# Mutations in a minibinder against a Streptomyces STAS domain-containing protein

The target is a STAS domain-containing protein from Streptomyces.

Target sequence: MPPARSAADPPRGATSRSPGSALRIHRPDGATVLELHGEIDIAAANRCLPEFDAATGTPGARVVVDLTHVTFFDCSGLRLLCRAHRRLLDLDGRLTVVCAQPLTLRVLRAARLMAVLRPVATLEQALAPATGPASGPPPAPSRTGAARGRP

Starting binder sequence: MVDLDDVRIYRAELGGKSYLVQLRKSKRRAAVAPLDDLDDVIRVTDDEDSVIDFLRSLGFSVRFLDDEEIDRLSREDVTERAVVLVYRRRR

Every structure and outcome below is computed by a prediction model, with nothing measured in a laboratory.

## Round 1: L20Q and Q22V

The calculation strongly disfavors L20Q with Q22V. On the binder's second strand, Leu20 rests against target Ala110, while Gln22 touches target Asp74 and hydrogen-bonds to the backbone of Phe73 and Cys75. The variant cannot be placed reliably, so either lost nonpolar contact or lost hydrogen bonds could be responsible. The starting design remains the parent sequence.

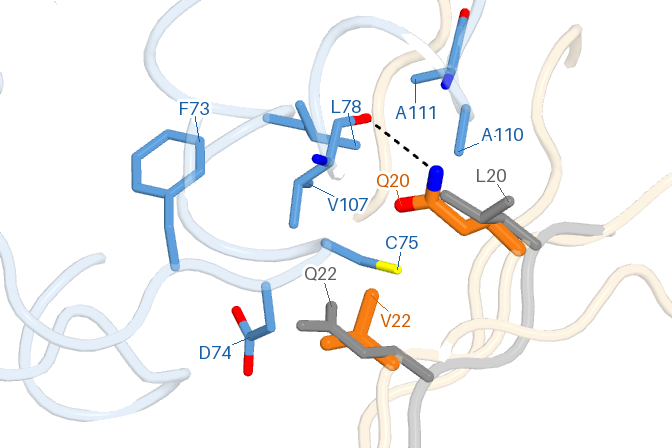
L20Q and Q22V near target Phe73, Cys75 and Ala110, with old side chains gray, new ones orange and target residues blue. Only one of the repeated predictions is pictured each time, with dashes for its possible hydrogen bonds; the text counts only contacts that most of the models share.

## Round 2: D77W and R90K

D77W with R90K ranks lower and is discarded. In the binder's loops, Asp77 lies against target Arg112, and Arg90 forms a salt bridge with target Asp90. Tryptophan removes a negative charge beside an arginine, a plausible cost, but the variant's binding geometry is too uncertain to confirm this.

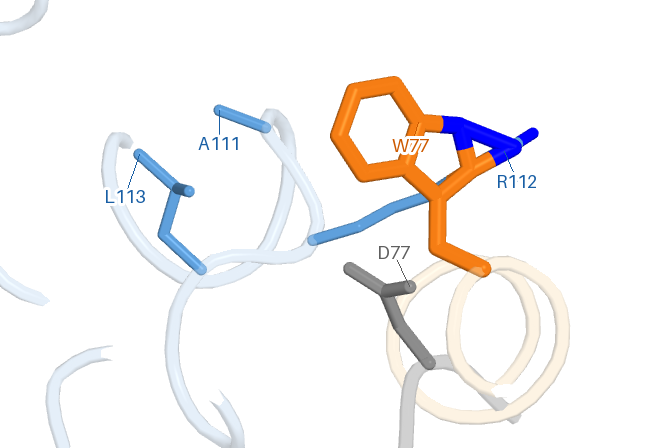
D77W beside target Ala111, Arg112 and Leu113.

## Round 3: R43V and L73V

R43V and L73V bring a large predicted gain and enter the parent sequence. On the binder's fourth strand, Arg43 has no consistent partner, whereas Val43 meets target Ile42. Position 73, in the second helix, only grazes the target before and after. Elsewhere, binder Leu20 and Ala31 gain contact with target Cys75, and binder Leu4 with target Arg106. The new hydrophobic pairing may improve the fit, although neither mutation is tested alone.

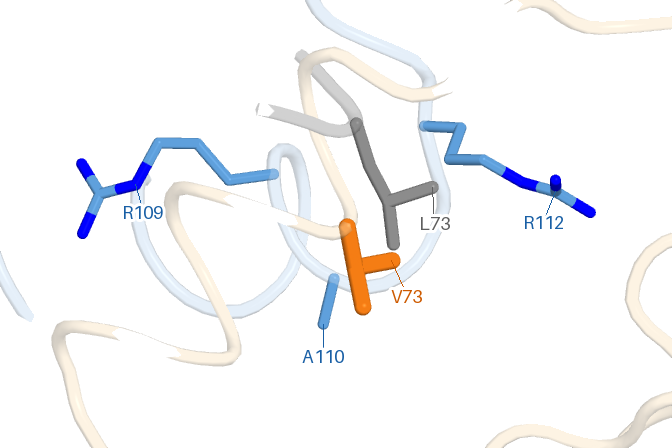
L73V near target Arg109, Ala110 and Arg112.

## Round 4: A33L and L38Y

With A33L and L38Y, the modelled interaction gets much weaker, and neither is kept. Binder Ala33, on the third strand, contacts target Cys75, and binder loop residue Leu38 nestles against target Leu78, Cys82 and Leu113. Both replacements are larger and may crowd this nonpolar surface, though no dependable complex emerges to show it.

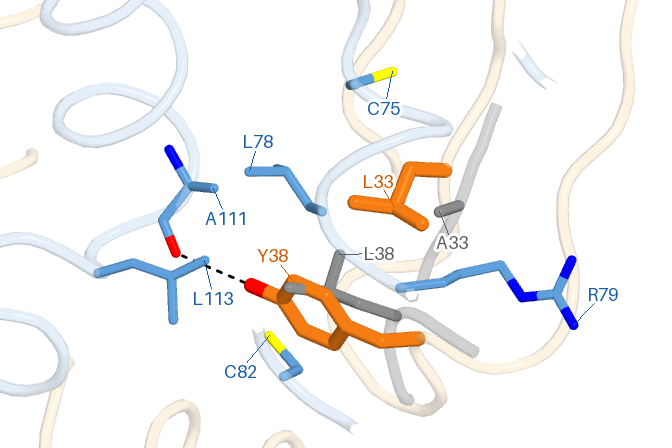
A33L and L38Y with target Cys75, Leu78, Cys82 and Leu113.

## Round 5: R29K, L35Q and L65I

R29K, L35Q and L65I yield a far poorer predicted binder and are dropped. Binder Arg29 lacks a regular contact and Leu65 is marginal, but loop residue Leu35 covers target Ala111. Making that contact polar is the likeliest cost, an inference from the parent sequence because the variant's placement is unresolved.

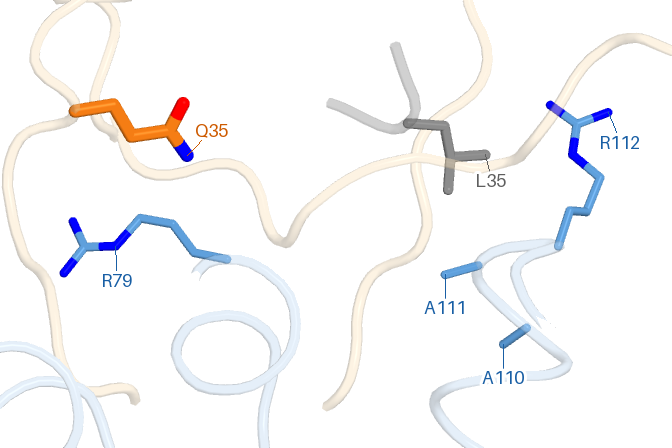
L35Q near target Ala110, Ala111 and Arg112, with the variant superimposed on the earlier design's pose.

## Round 6: D46A, A82E and R88G

The calculation favors D46A, A82E and R88G, and all are carried forward. In the binder's third helix, Glu82 forms a new salt bridge with target Arg112, which also gains a backbone hydrogen bond from binder Asp77. Gly88 gives up the binder's Arg88 salt bridge to target Asp90, and loop position 46 has no lasting contact either way. Better charge pairing around target Arg112 may outweigh the lost bridge.

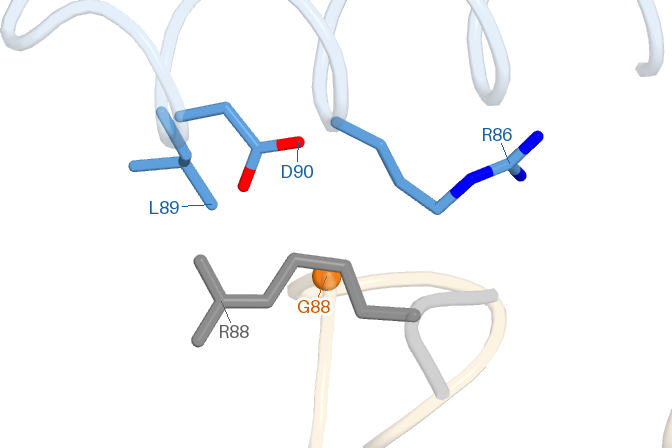
R88G beside target Arg86, Leu89 and Asp90.

## Round 7: D77A and E82D

D77A with E82D ranks about level, leaving the parent sequence unchanged. Binder Ala77 loses the hydrogen bond to target Arg112, and the shorter binder Asp82 scarcely reaches that arginine. Both interactions thus appear dispensable, which cautions against crediting the previous gain to the salt bridge alone.

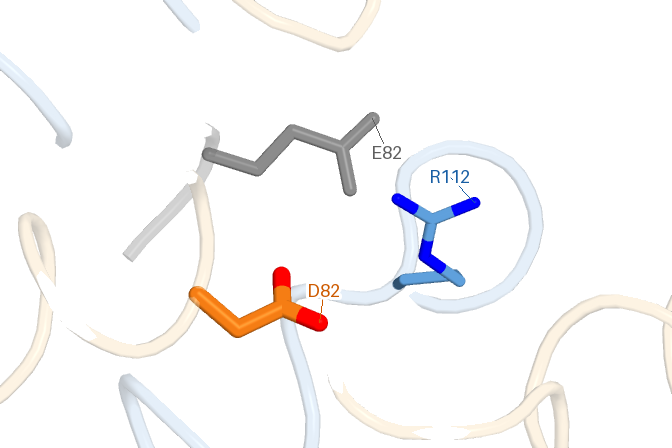
E82D and target Arg112, with the old binder superimposed on the new pose.

## Round 8: R24Q and L38D

R24Q and L38D cause a large predicted loss and are rejected. On the binder's second strand, Gln24 still touches target Phe72 but lacks arginine's salt bridge to target Glu39. Binder Asp38 trades contact with target Cys82 and Leu113 for a backbone hydrogen bond to target Arg79. Binder Asp39 also loses its bridge to target Arg86. A new bridge from binder Lys27 to target Glu39 apparently cannot offset the lost packing and charge pairs.

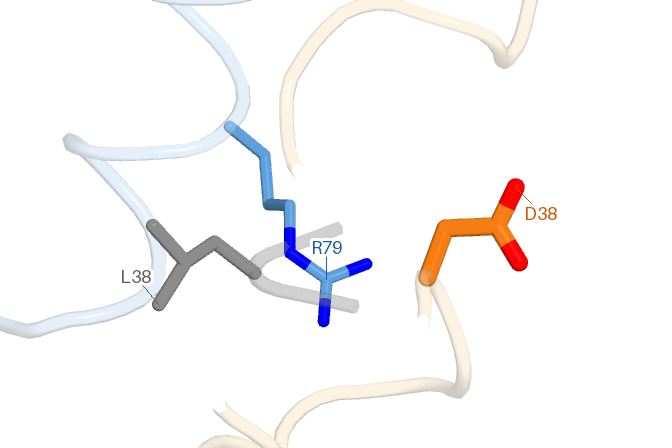
L38D and target Arg79, with the old binder overlaid on the new pose.

## Round 9: L35M, V78W and E82Q

L35M, V78W and E82Q together rank lower, so the parent sequence stands. Binder Met35 still contacts target Ala111, and binder Gln82 replaces the salt bridge to target Arg112 with a hydrogen bond. The binder's new loop tryptophan spreads over target Arg112, Val116, Pro138 and Pro141, while binder Tyr87 leaves Val116. The added bulk may displace useful packing.

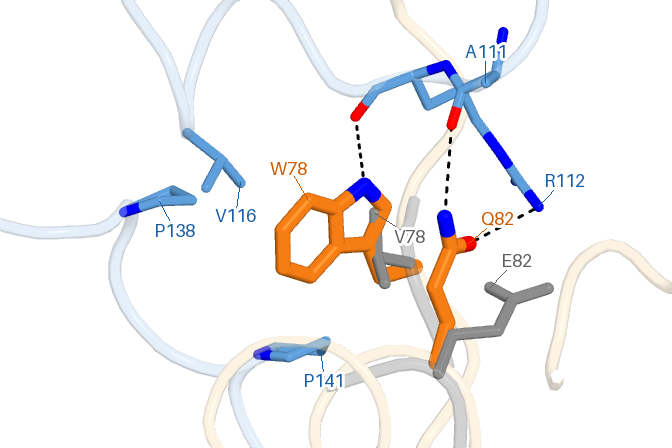
V78W and E82Q with target Arg112, Val116, Pro138 and Pro141, the old binder overlaid on the new pose.

## Round 10: Q22V and A31T

With Q22V and A31T, the modelled interaction gets stronger, and both join the parent sequence. Binder Val22 loses glutamine's hydrogen bonds but still touches target Asp74 and now reaches Val107. On the binder's third strand, Thr31 supplies a hydrogen bond to the backbone of target Cys75. The pair may be complementary, one adding nonpolar contact as the other takes over a polar role. Round 1 could therefore reflect L20Q, the absence of Thr31, or other differences in background.

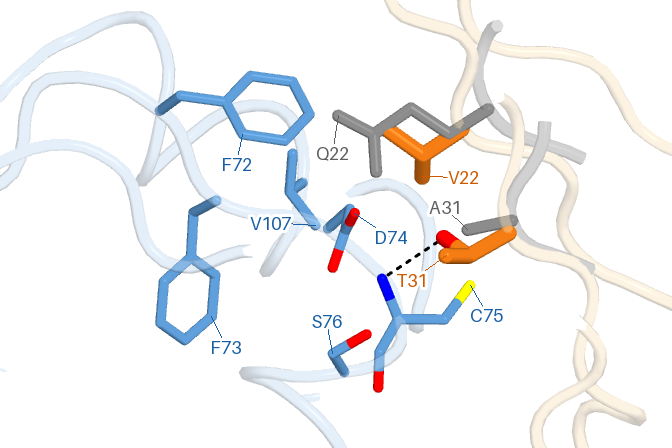
Q22V and A31T with target Phe73, Asp74, Cys75 and Val107.

## Round 11: L38F, I42D and V86L

L38F, I42D and V86L leave the prediction essentially unchanged and are not adopted. Binder Phe38 fits against target Leu78, Cys82 and Ala111, suggesting that this site accepts a nonpolar ring. Size at position 38 alone is thus unlikely to explain round 4. In the binder's third helix, Leu86 gains contact with target Val116 and a backbone hydrogen bond to target His85, while binder position 42 remains unengaged.

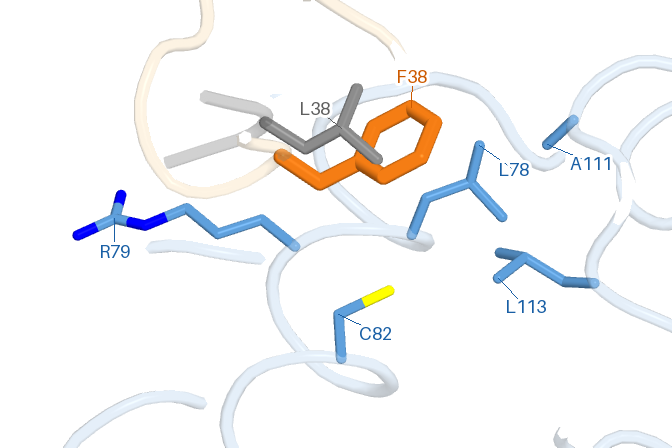
L38F among target Leu78, Cys82, Ala111 and Leu113.

## Round 12: R24K and D39E

The calculation is roughly indifferent to R24K with D39E, and the parent sequence is retained. Binder Lys24 preserves the contacts with target Glu39 and Phe72. Binder loop residue Glu39 keeps the salt bridge to target Arg86 and additionally reaches target Cys82 and Arg83. Conserving both charges probably explains the tolerance.

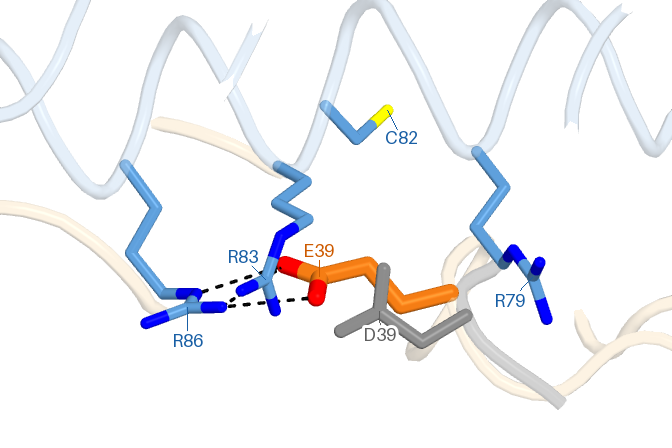
D39E with target Arg79, Cys82, Arg83 and Arg86.

## Round 13: V7K and L38G

V7K with L38G ranks far lower and is set aside. Val7, on the binder's first strand, contacts target Phe72 and Leu103. Lysine would bring charge to that hydrophobic patch, while glycine removes the side chain facing target Cys82 and Leu113. Either could be costly, and the model finds no trustworthy arrangement for the variant.

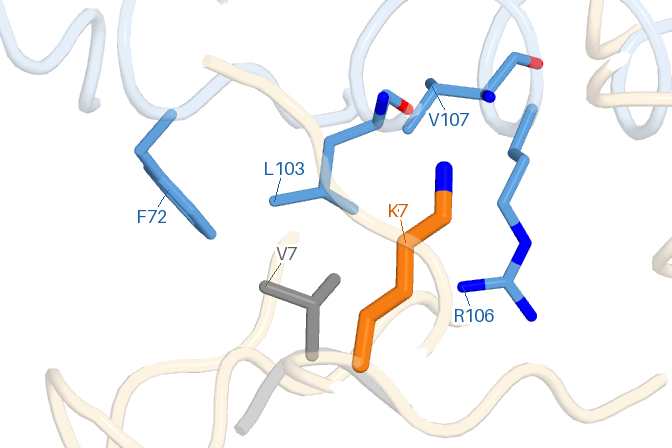
V7K near target Phe72 and Leu103, with the variant overlaid on the earlier design's pose.

## Round 14: V2I, V7F and E76Q

V2I, V7F and E76Q make a poorer predicted binder and are not kept. Near the binder's N terminus, Ile2 adds contact with target Thr71, and Phe7 with target Val107. However, binder loop position 76 loses its salt bridge to target Arg112, and binder Ile70 separates from target Ala110. The lost charge or a shift caused by larger side chains could explain the decline.

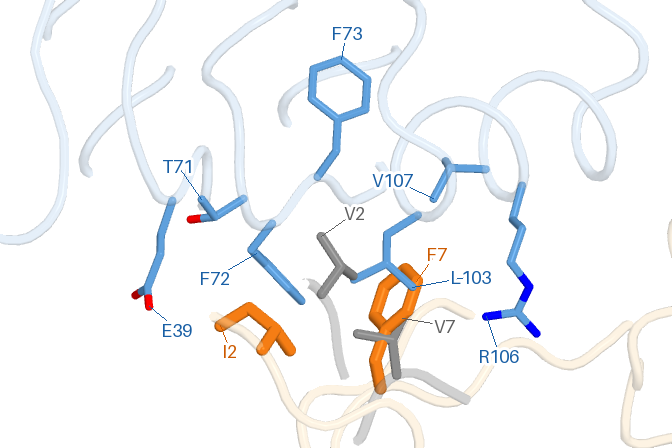
V2I and V7F with target Thr71, Phe72, Leu103 and Val107.

## Round 15: L20N and R91Q

L20N with R91Q gives a predicted loss and is discarded. Binder Asn20 keeps contact with target Cys75 but loses Ala110 and Ala111, although binder Arg11 gains a hydrogen bond to the Ala110 backbone. Since the binder's terminal Arg91 only brushes target Asp90, polarity at position 20 is the likelier cause, consistent with round 1.

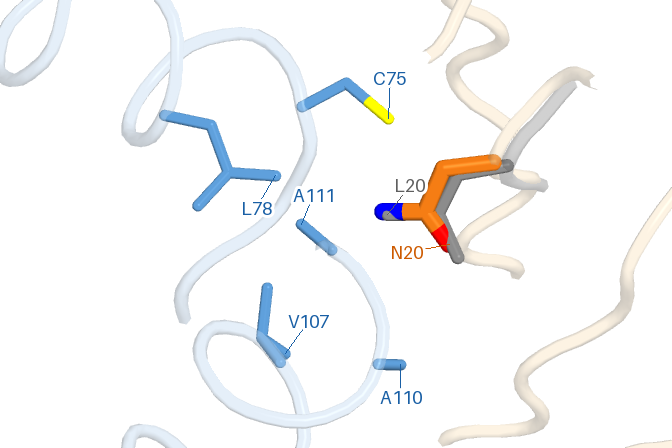
L20N near target Cys75, Ala110 and Ala111.

## The design with Q22V, A31T, R43V, D46A, L73V, A82E and R88G

The best design comes from round 10 and retains the mutations of rounds 3 and 6. It ranks far above the start, with a confidently predicted interface.

Final binder sequence: MVDLDDVRIYRAELGGKSYLVVLRKSKRRATVAPLDDLDDVIVVTADEDSVIDFLRSLGFSVRFLDDEEIDRVSREDVTEREVVLVYGRRR

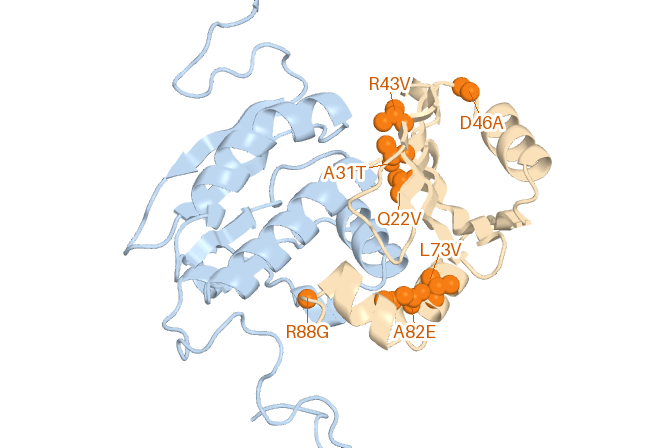
The final complex, with the target pale blue, the binder pale orange and side chains that differ from the start as orange spheres.

## What the target wants from a binder

The predictions favor a nonpolar binder face of moderately sized side chains. Val7 meets target Phe72 and Leu103, Leu20 and Leu35 cover the patch at target Ala110 and Ala111, and Val43 meets target Ile42. Binder position 38 accepts leucine or phenylalanine against target Cys82. Around target Asp74 and Cys75, the favored binder combination is Val22, a hydrogen-bonding Thr31 and a small Ala33.

Complementary charges surround this face: arginine or lysine at binder position 24 for target Glu39, an acid at 39 for target Arg86, and glutamate at 76 for target Arg112. The salt bridge from position 82 appears optional.

The predictions disfavor variants with polar residues at binder positions 7, 20 or 35, aspartate or glycine at 38, or added bulk at 7, 33, 77 or 78. Because every round combines mutations, these position-level preferences remain inferences.